Target, adenosylcobinamide-phosphate guanylyltransferase from Bacillales: MHFVTGGYFNGKRNWVKENYTADQWISAYNNAALIEDDSLFSGSTVVLEGLEQWTKNLSEKMVLDEARVYLSRIFDRWLQWEKEDACRRLIIIGTDITKGIVPMEKADRNWRDLTGWVYQDLVTRCSRVDIIWYGLPQTIKGGDNK

Starting binder, an 80-residue minibinder: GSSEEEAEEEIAEIMAEEMMYALRMALRMLRNGGDIKKVMKAYRQIQKVFKKHKKHMKKENAKRVRELLKEVREELKKRQ

The predicted pose of the binder on its target:
């Protein structure tokens, strides 16, 4: 799996479009639900965009520790789907919302905390991780063999 | 209110840090034979976003972003 992150307006979507031809593009910003069942993936190259929006939704519905475990199980299913076929590639895009001062509102703190934990859990499962800075990539995992 | 202004200032400070990091990376790329077209695109975008949001930045950070923008522009001229 390839995790692509960075701040708002840093060109993550465009960078992924320049580096991959997606067979399927699933975006939380278009109100797409989080895909739990990998049978819903179509084609070999799948992009899942807006992970921070899915963590927001879960942080409002669930106890945070339970939401984290739930997402970890989904990440394991995604990784298994990708491993079953050498042609498969899963790209996950998530905005980094953890910078700055700790929010005063509990809901915003919960969102920030869950997103931070989930991004750490996703990084451990990904073979490659990039931070995008105004369209410029910083490879922070998996860049050694390029 | 004042909480909205504080949020705008916090966002602007985050933007300034991201701009400085991206501009330093752009300078390294130019000096090491990196992709000039990608640097030009990043430079134009940073310049546009900086112009829009600089009024909410601390003066020292706005000055550093401005200085880095000038350095990148000068390095791009050498390669055009």
């Amino acid at each position: 799996m390839h995790f692509v992150t960075g701040g708002y307006f840093n060109g993550k979507r465009n960078w992924v479009k320049e580096n991959y031809t997606a067979d399927q593009w699933i975006s939380a910003y278009n109100n797409a639900a989080l895909i739990e069942d990998d049978s819903l993936f179509s084609g070999s190259t799948v992009v899942l965009e807006g992970l921070e929006q899915w963590t927001k939704n879960l942080s409002e519905k669930m106890v945070l520790d339970e939401a984290r475990v739930y997402l970890s199980r989904i990440f394991d299913r995604w990784l298994q789907w990708e491993k079953e076929d050498a042609c498969r590639r899963l790209i996950i895009i998530g905005t980094d919302i953890t910078k700055g001062i700790v929010p005063m509102e509990k809901a915003d703190r919960n969102w920030r905390d869950l997103t931070g934990w989930v991004y750490q859990d996703l990084v451990t499962r990904c073979s490659r991780v990039d931070i995008i800075w105004y369209g410029l990539p910083q490879t922070i995992k998996g860049g050694d063999n390029k | 209110g004042s909480s909205e202004e504080e949020a705008e200032e916090e966002i602007a400070e985050i933007m300034a840090e991201e701009m400085m990091y991206a501009l330093r990376m752009a300078l390294r790329m130019l000096r090491n034979g990196g992709d000039i077209k990608k640097v030009m695109k990043a430079y134009r975008q940073i310049q546009k976003v900086f112009k829009k949001h600089k009024k909410h930045m601390k003066k020292e950070n706005a000055k550093r972003v401005r200085e880095l923008l000038k350095e990148v522009r000068e390095e791009l001229k050498k390669r055009q």

The site centres on the target's Trp133, Tyr134, Leu136 and Gln138, beside loops carrying Asn10 and Lys99 to Ile101. From the binder's first helix, Glu10 and Ile14 meet the Lys99 loop, Glu18 reaches Asn10, Lys99 and Trp133, and Met19, Tyr21, Ala22, Met25 and Met29 cover the stretch from Trp133 to Gln138. From its second helix, Ala42, Gln45 and Ile46 lie against Tyr134, while Lys41 pairs with the target's own Glu18.

All structures and binding effects described here are computed predictions, not measurements. Each candidate is built on and compared with the reference, the best design so far, which is initially the starting binder.

What does E18Q/A26T/A42L do to the starting binder?

Result: The candidate is predicted to bind more weakly and is set aside. Binder Glu18 forms a salt bridge with target Lys99 and a hydrogen bond with Asn10; neutral Gln18 instead bonds to the backbone of Tyr8 and Asp96. Leu42 trades Leu136 for Trp133, and Thr26 has no steady contact. The binder shifts, gaining packing on Tyr8 but losing Tyr21's bond to Gln138. Lost charge or added bulk could be responsible.

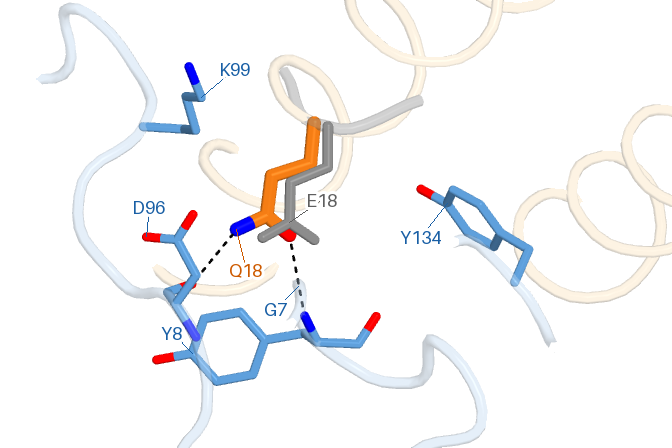
E18Q near target Gly7, Tyr8, Asp96 and Lys99, with the old binder laid onto the new pose, the old side chain gray, the new one orange and target residues blue. Only one of the repeated predictions is pictured each time, with dashes for its possible hydrogen bonds; the text counts only contacts that most of the models share.

How does K41R/Q45M/I46V, all in the second helix, fare?

Result: The modelled interface improves, making this the reference. Binder Arg41 preserves the salt bridge with target Glu18. Met45 keeps glutamine's contact with Tyr134 and also reaches Asn10, while the smaller Val46 still touches Tyr134, although Ala42 no longer does. Flexible, nonpolar methionine may suit the aromatic ring better, but its share cannot be separated.

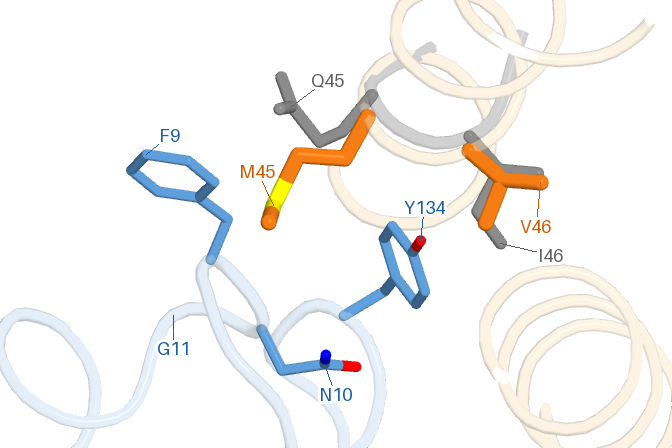
Q45M and I46V beside target Phe9, Asn10, Gly11 and Tyr134.

What follows from Y21H/A42S?

Result: Binding is predicted to tighten, and both replacements are carried forward. Like the tyrosine, binder His21 lies against target Trp133 and hydrogen-bonds to Gln138, but its nitrogen-bearing ring also bonds to Trp133. Ser42 retains alanine's contact with Leu136 and adds a hydrogen bond to the Tyr134 backbone. Both plausibly supply polar partners without adding bulk.

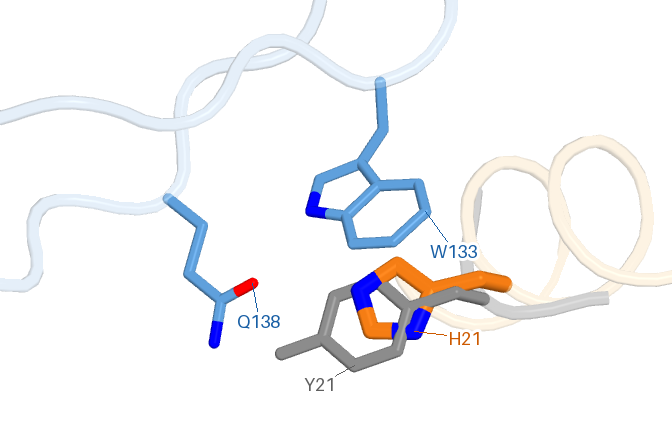
Y21H with target Trp133 and Gln138.

What is the effect of E10Q/M19L/V46F?

Result: The modelled interface deteriorates sharply, so the reference stands. Binder Glu10 rests on target Gly100 and bonds to the Ile101 backbone, whereas Gln10 only grazes Ile101. Leu19 and Phe46 both still touch Tyr134, but binder Glu18 switches its hydrogen bond from Asn10 to Tyr134, and Ala22 leaves Trp133. The larger phenylalanine may disturb the fit around Tyr134.

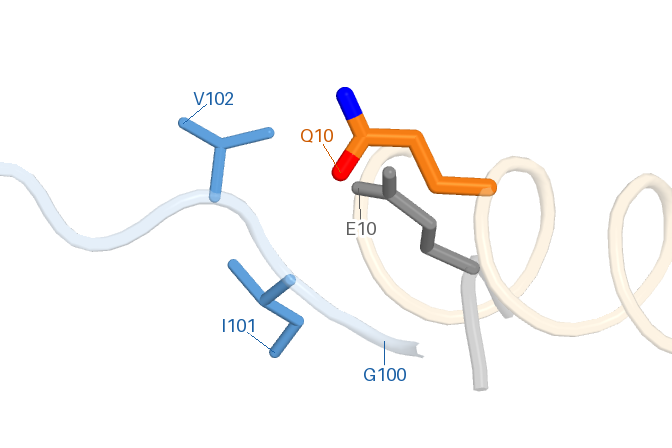
E10Q beside target Gly100, Ile101 and Val102.

How does E18M/A26G/R41K compare?

Result: Weaker binding is predicted, and the candidate is dropped. Binder Met18 touches target Lys99 and Trp133 but cannot reproduce glutamate's salt bridge or its bond to Asn10. Lys41 scarcely reaches target Glu18, so both charge pairs are gone, a likely cost. Gly26, like alanine, only brushes Leu136, and glycine tends to destabilize helices.

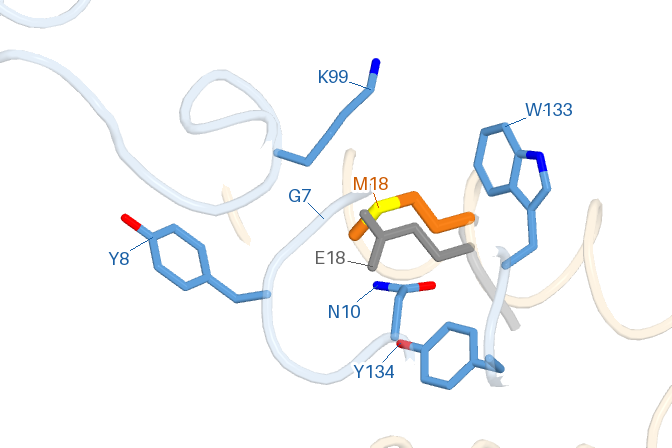
E18M among target Tyr8, Asn10, Lys99, Trp133 and Tyr134.

What happens with R44N/L76I?

Result: Predicted binding is essentially unchanged, and the reference stays. Neither binder position, 44 in the second helix or 76 in the third, has a steady target contact before or after, which probably explains the indifference.

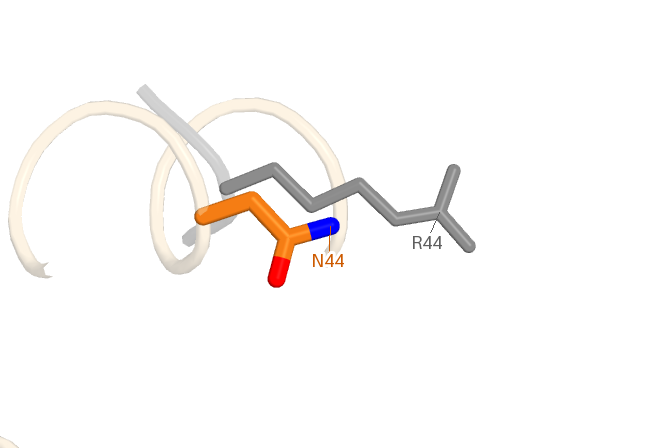
R44N, with no target residue close enough to be drawn.

And with M15Y/S42R?

Result: This candidate is predicted to bind far more weakly and is discarded. No reliable pose emerges, so its contacts are unknown. In the reference, binder Met15 just grazes target Tyr134, while Ser42 sits against the Tyr134 backbone and Leu136. A long arginine may not fit there, though Tyr15 could also contribute.

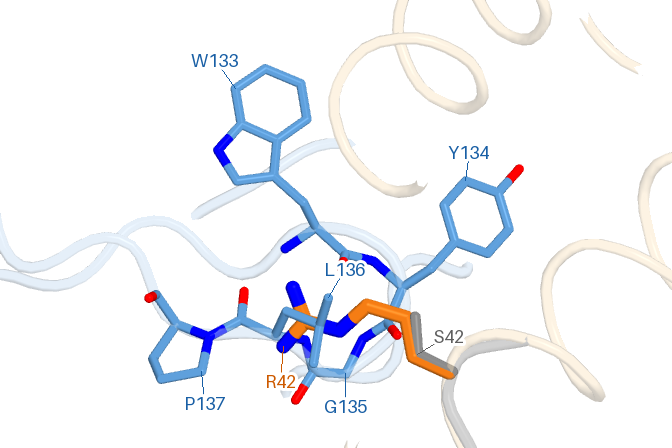
S42R laid onto the earlier design's pose, near target Trp133, Tyr134, Gly135 and Leu136.

Where does E10K/K38E/M45W lead?

Result: The modelled interface deteriorates greatly, and nothing is kept. Binder Lys10 loses glutamate's hold on target Gly100 and Ile101, while Glu38, like the lysine before it, remains peripheral near Leu136. Trp45 adds Gly11 to its Tyr134 contact, but the binder shifts: Ile14 and Glu18 lose their interactions with Lys99, and His21 its bond to Gln138. The bulky indole may force that movement.

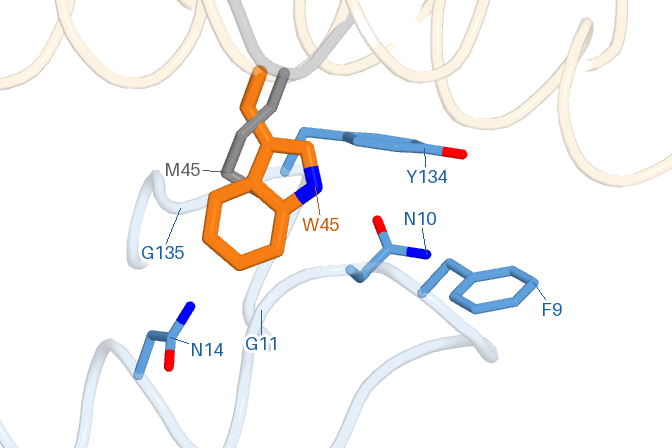
M45W near target Asn10, Gly11, Asn14 and Tyr134.

What comes of E18N/R41Y/V49I?

Result: Much weaker binding is expected, leaving the reference in place. Binder Asn18, shorter and uncharged, touches target Trp133 and Tyr134 but gives up Asn10 and Lys99. Tyr41 exchanges the salt bridge with target Glu18 for a hydrogen bond to Asn14. Ile49 meets Tyr134 as valine does. Met15 gains Phe9, but His21 loses its Gln138 bond. The missing charge pairs are again plausible causes.

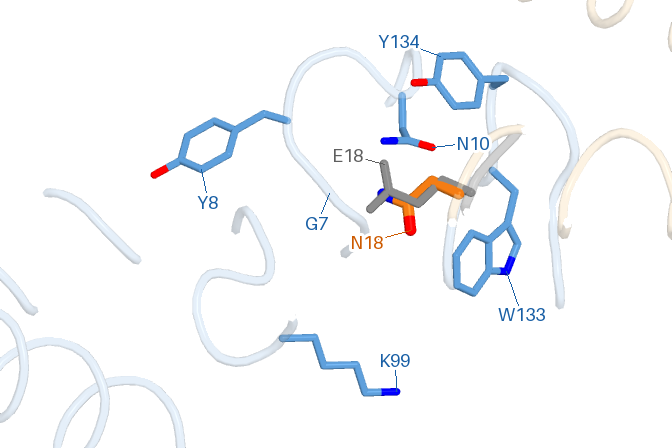
E18N among target Asn10, Lys99, Trp133 and Tyr134.

How does the binder respond to E10F/M25I?

Result: Its modelled interface deteriorates markedly, and the candidate is rejected. Binder Phe10 lies on target Gly100 and Ile101 without glutamate's backbone bond. Ile25 retains Trp133 and Leu136 but not methionine's contact with Gln138, and nearby His21 loses its hydrogen bonds to Trp133 and Gln138. A shorter, branched side chain at 25 may unsettle this corner.

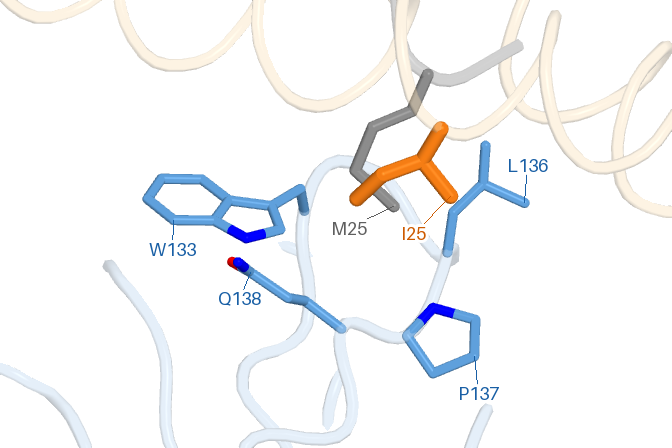
M25I against target Trp133, Leu136, Pro137 and Gln138.

What does E10R/K38T bring?

Result: Predicted binding stays about level, so the reference remains. Binder Arg10 bonds to the backbone of target Gly100 rather than Ile101 and touches Val102, suggesting that this loop does not require an acidic partner. Thr38 is as marginal as lysine. His21 loses its Gln138 bond here too, so that loss alone seems not to explain the earlier declines.

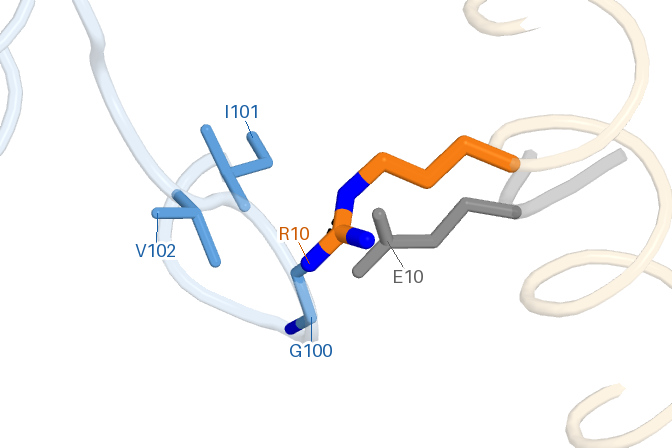
E10R beside target Gly100, Ile101 and Val102.

What about E10D/K38V/R41K?

Result: The modelled interface is about as good as before, and the replacements are not adopted. Binder Asp10 touches target Ile101 without the backbone bond, which thus appears dispensable. Val38 stays peripheral, and this time Lys41 keeps the salt bridge with target Glu18. New contacts from Met15 to Phe9 and Met45 to Gly11 may offset losses, including Met25's contact with Gln138.

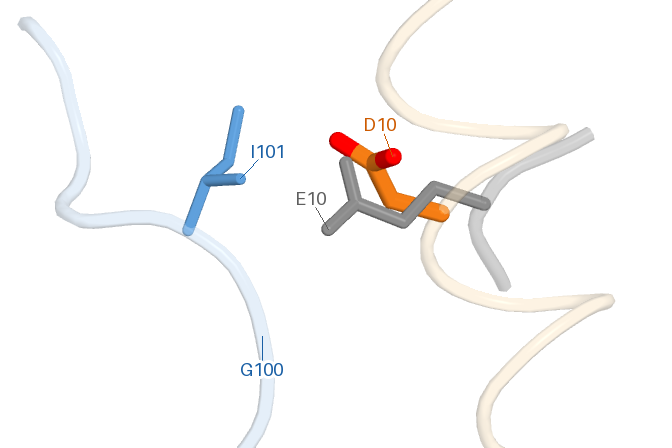
E10D beside target Gly100 and Ile101.

How does E18W/M29I/S42W turn out?

Result: Predicted binding weakens drastically, with no dependable pose, and the reference holds. Tryptophans replace binder Glu18, the partner of target Asn10 and Lys99, and Ser42, which lies against the Tyr134 backbone. Ile29 replaces a methionine resting on Leu136. Crowding is a reasonable guess, but no contacts are available to confirm it.

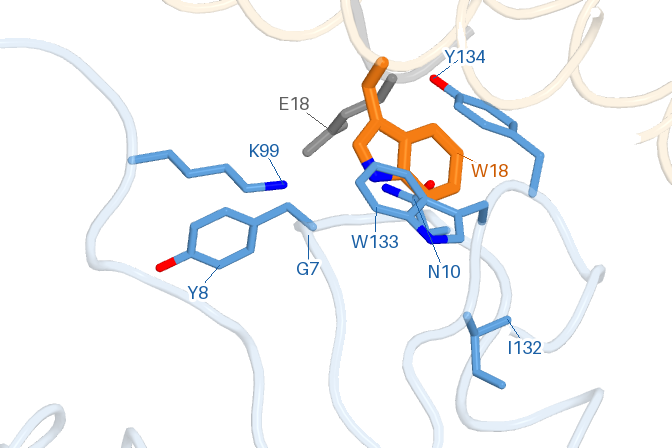
E18W laid onto the earlier design's pose, among target Asn10, Lys99, Trp133 and Tyr134.

What is the outcome of A26F/M29F/S42I?

Result: The candidate is expected to bind much more weakly and goes no further; its placement is too uncertain to assign contacts. In the reference, binder Ala26 skims target Leu136, and Met29 and Ser42 rest on it. Enlarging all three may overfill that space, and isoleucine lacks serine's hydroxyl for bonding to the Tyr134 backbone.

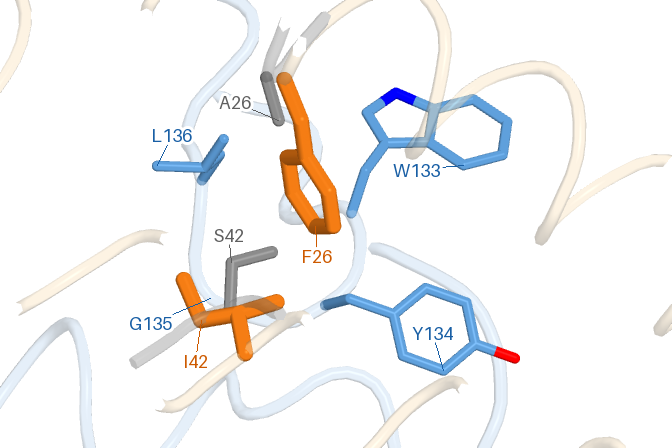
S42I and A26F near target Trp133, Tyr134, Gly135 and Leu136.

What changes with A7K/M15R/V49S?

Result: The candidate is predicted to bind more tightly and becomes the reference. Binder Ser49 keeps valine's contact with target Tyr134 and adds a hydrogen bond to it, while binder Glu18 now also lies against that tyrosine. Arg15 only brushes Tyr8 and Tyr134, and position 7 still has no steady contact. The serine hydroxyl is the likeliest contributor, though it is not tested alone.

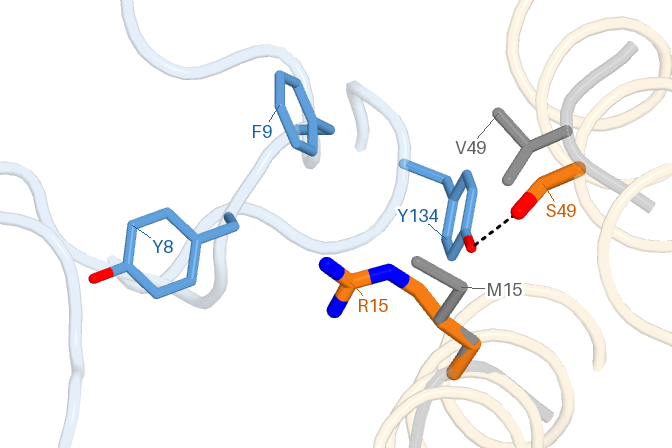
V49S and M15R near target Tyr8, Phe9 and Tyr134.

What does I14H/A22V/S42Y do?

Result: The modelled interface deteriorates severely, leaving no trustworthy pose, and the candidate is dropped. In the reference, binder Ile14 rests on target Lys99 and Gly100, Ala22 on Trp133 and Tyr134, and Ser42 on Leu136 and the Tyr134 backbone. Histidine makes the first position more polar, while valine and tyrosine may crowd Tyr134.

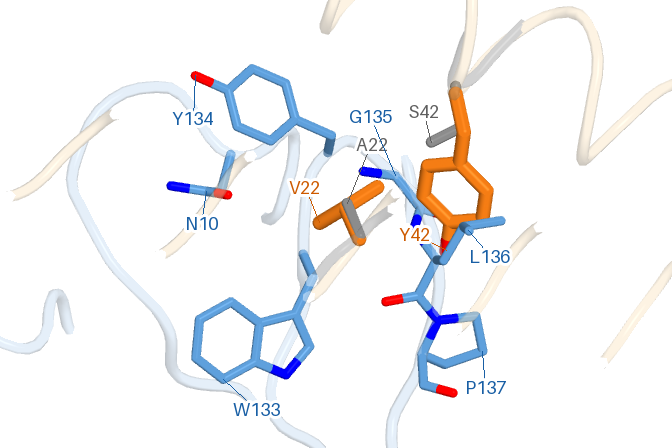
S42Y and A22V laid onto the earlier design's pose, near target Trp133, Tyr134 and Leu136.

How does E4P/S42A/L76I fare?

Result: Predicted binding hardly changes, and the reference is retained. Binder positions 4 and 76 have no steady target contact either way. Ala42 keeps target Leu136 but loses serine's backbone bond, while binder Glu10 and Glu18 lose packing on Gly100 and Tyr134, respectively. Small size therefore seems to matter more at 42 than the hydroxyl.

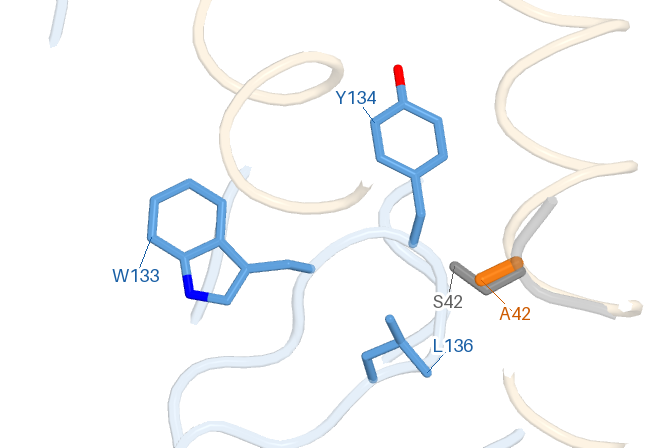
S42A beside target Trp133, Tyr134 and Leu136.

The best design overall combines K41R/Q45M/I46V, Y21H/A42S and A7K/M15R/V49S. It has a confidently modelled interface and is predicted to bind far more tightly than the starting binder.

Final sequence: GSSEEEKEEEIAEIRAEEMMHALRMALRMLRNGGDIKKVMRSYRMVQKSFKKHKKHMKKENAKRVRELLKEVREELKKRQ

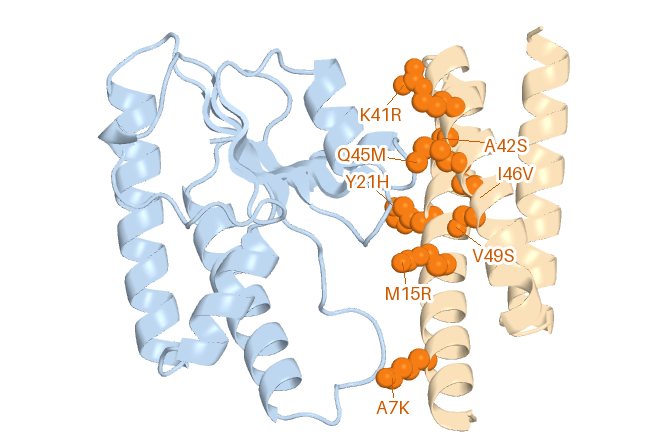
The whole final complex, with the target pale blue, the binder pale orange and side chains that differ from the start as orange spheres.

The predictions favor a binder that surrounds target Tyr134 and covers Trp133 and Leu136 with modest, mostly nonpolar side chains: Met19, Ala22, Met25, Met29, Met45 and Val46. Ile14 does similar work on Lys99 and Gly100. Polar partners complete the fit, with His21 bonding to Trp133 and Gln138, and Ser49 to Tyr134. Position 42 does best with serine or alanine; every candidate with something larger there is predicted to bind more weakly.

They also favor glutamate at binder position 18, which keeps its bond to Asn10 in the final model although the Lys99 salt bridge is no longer evident, and arginine or lysine at 41, facing target Glu18. Position 10 accommodates glutamate, aspartate or arginine, but candidates with glutamine, lysine or phenylalanine there do poorly. Since replacements come in groups, these preferences are inferences. The clearest things to avoid are bulk at 42, large rings at 45 or 46, and giving up the charges at 18 and 41.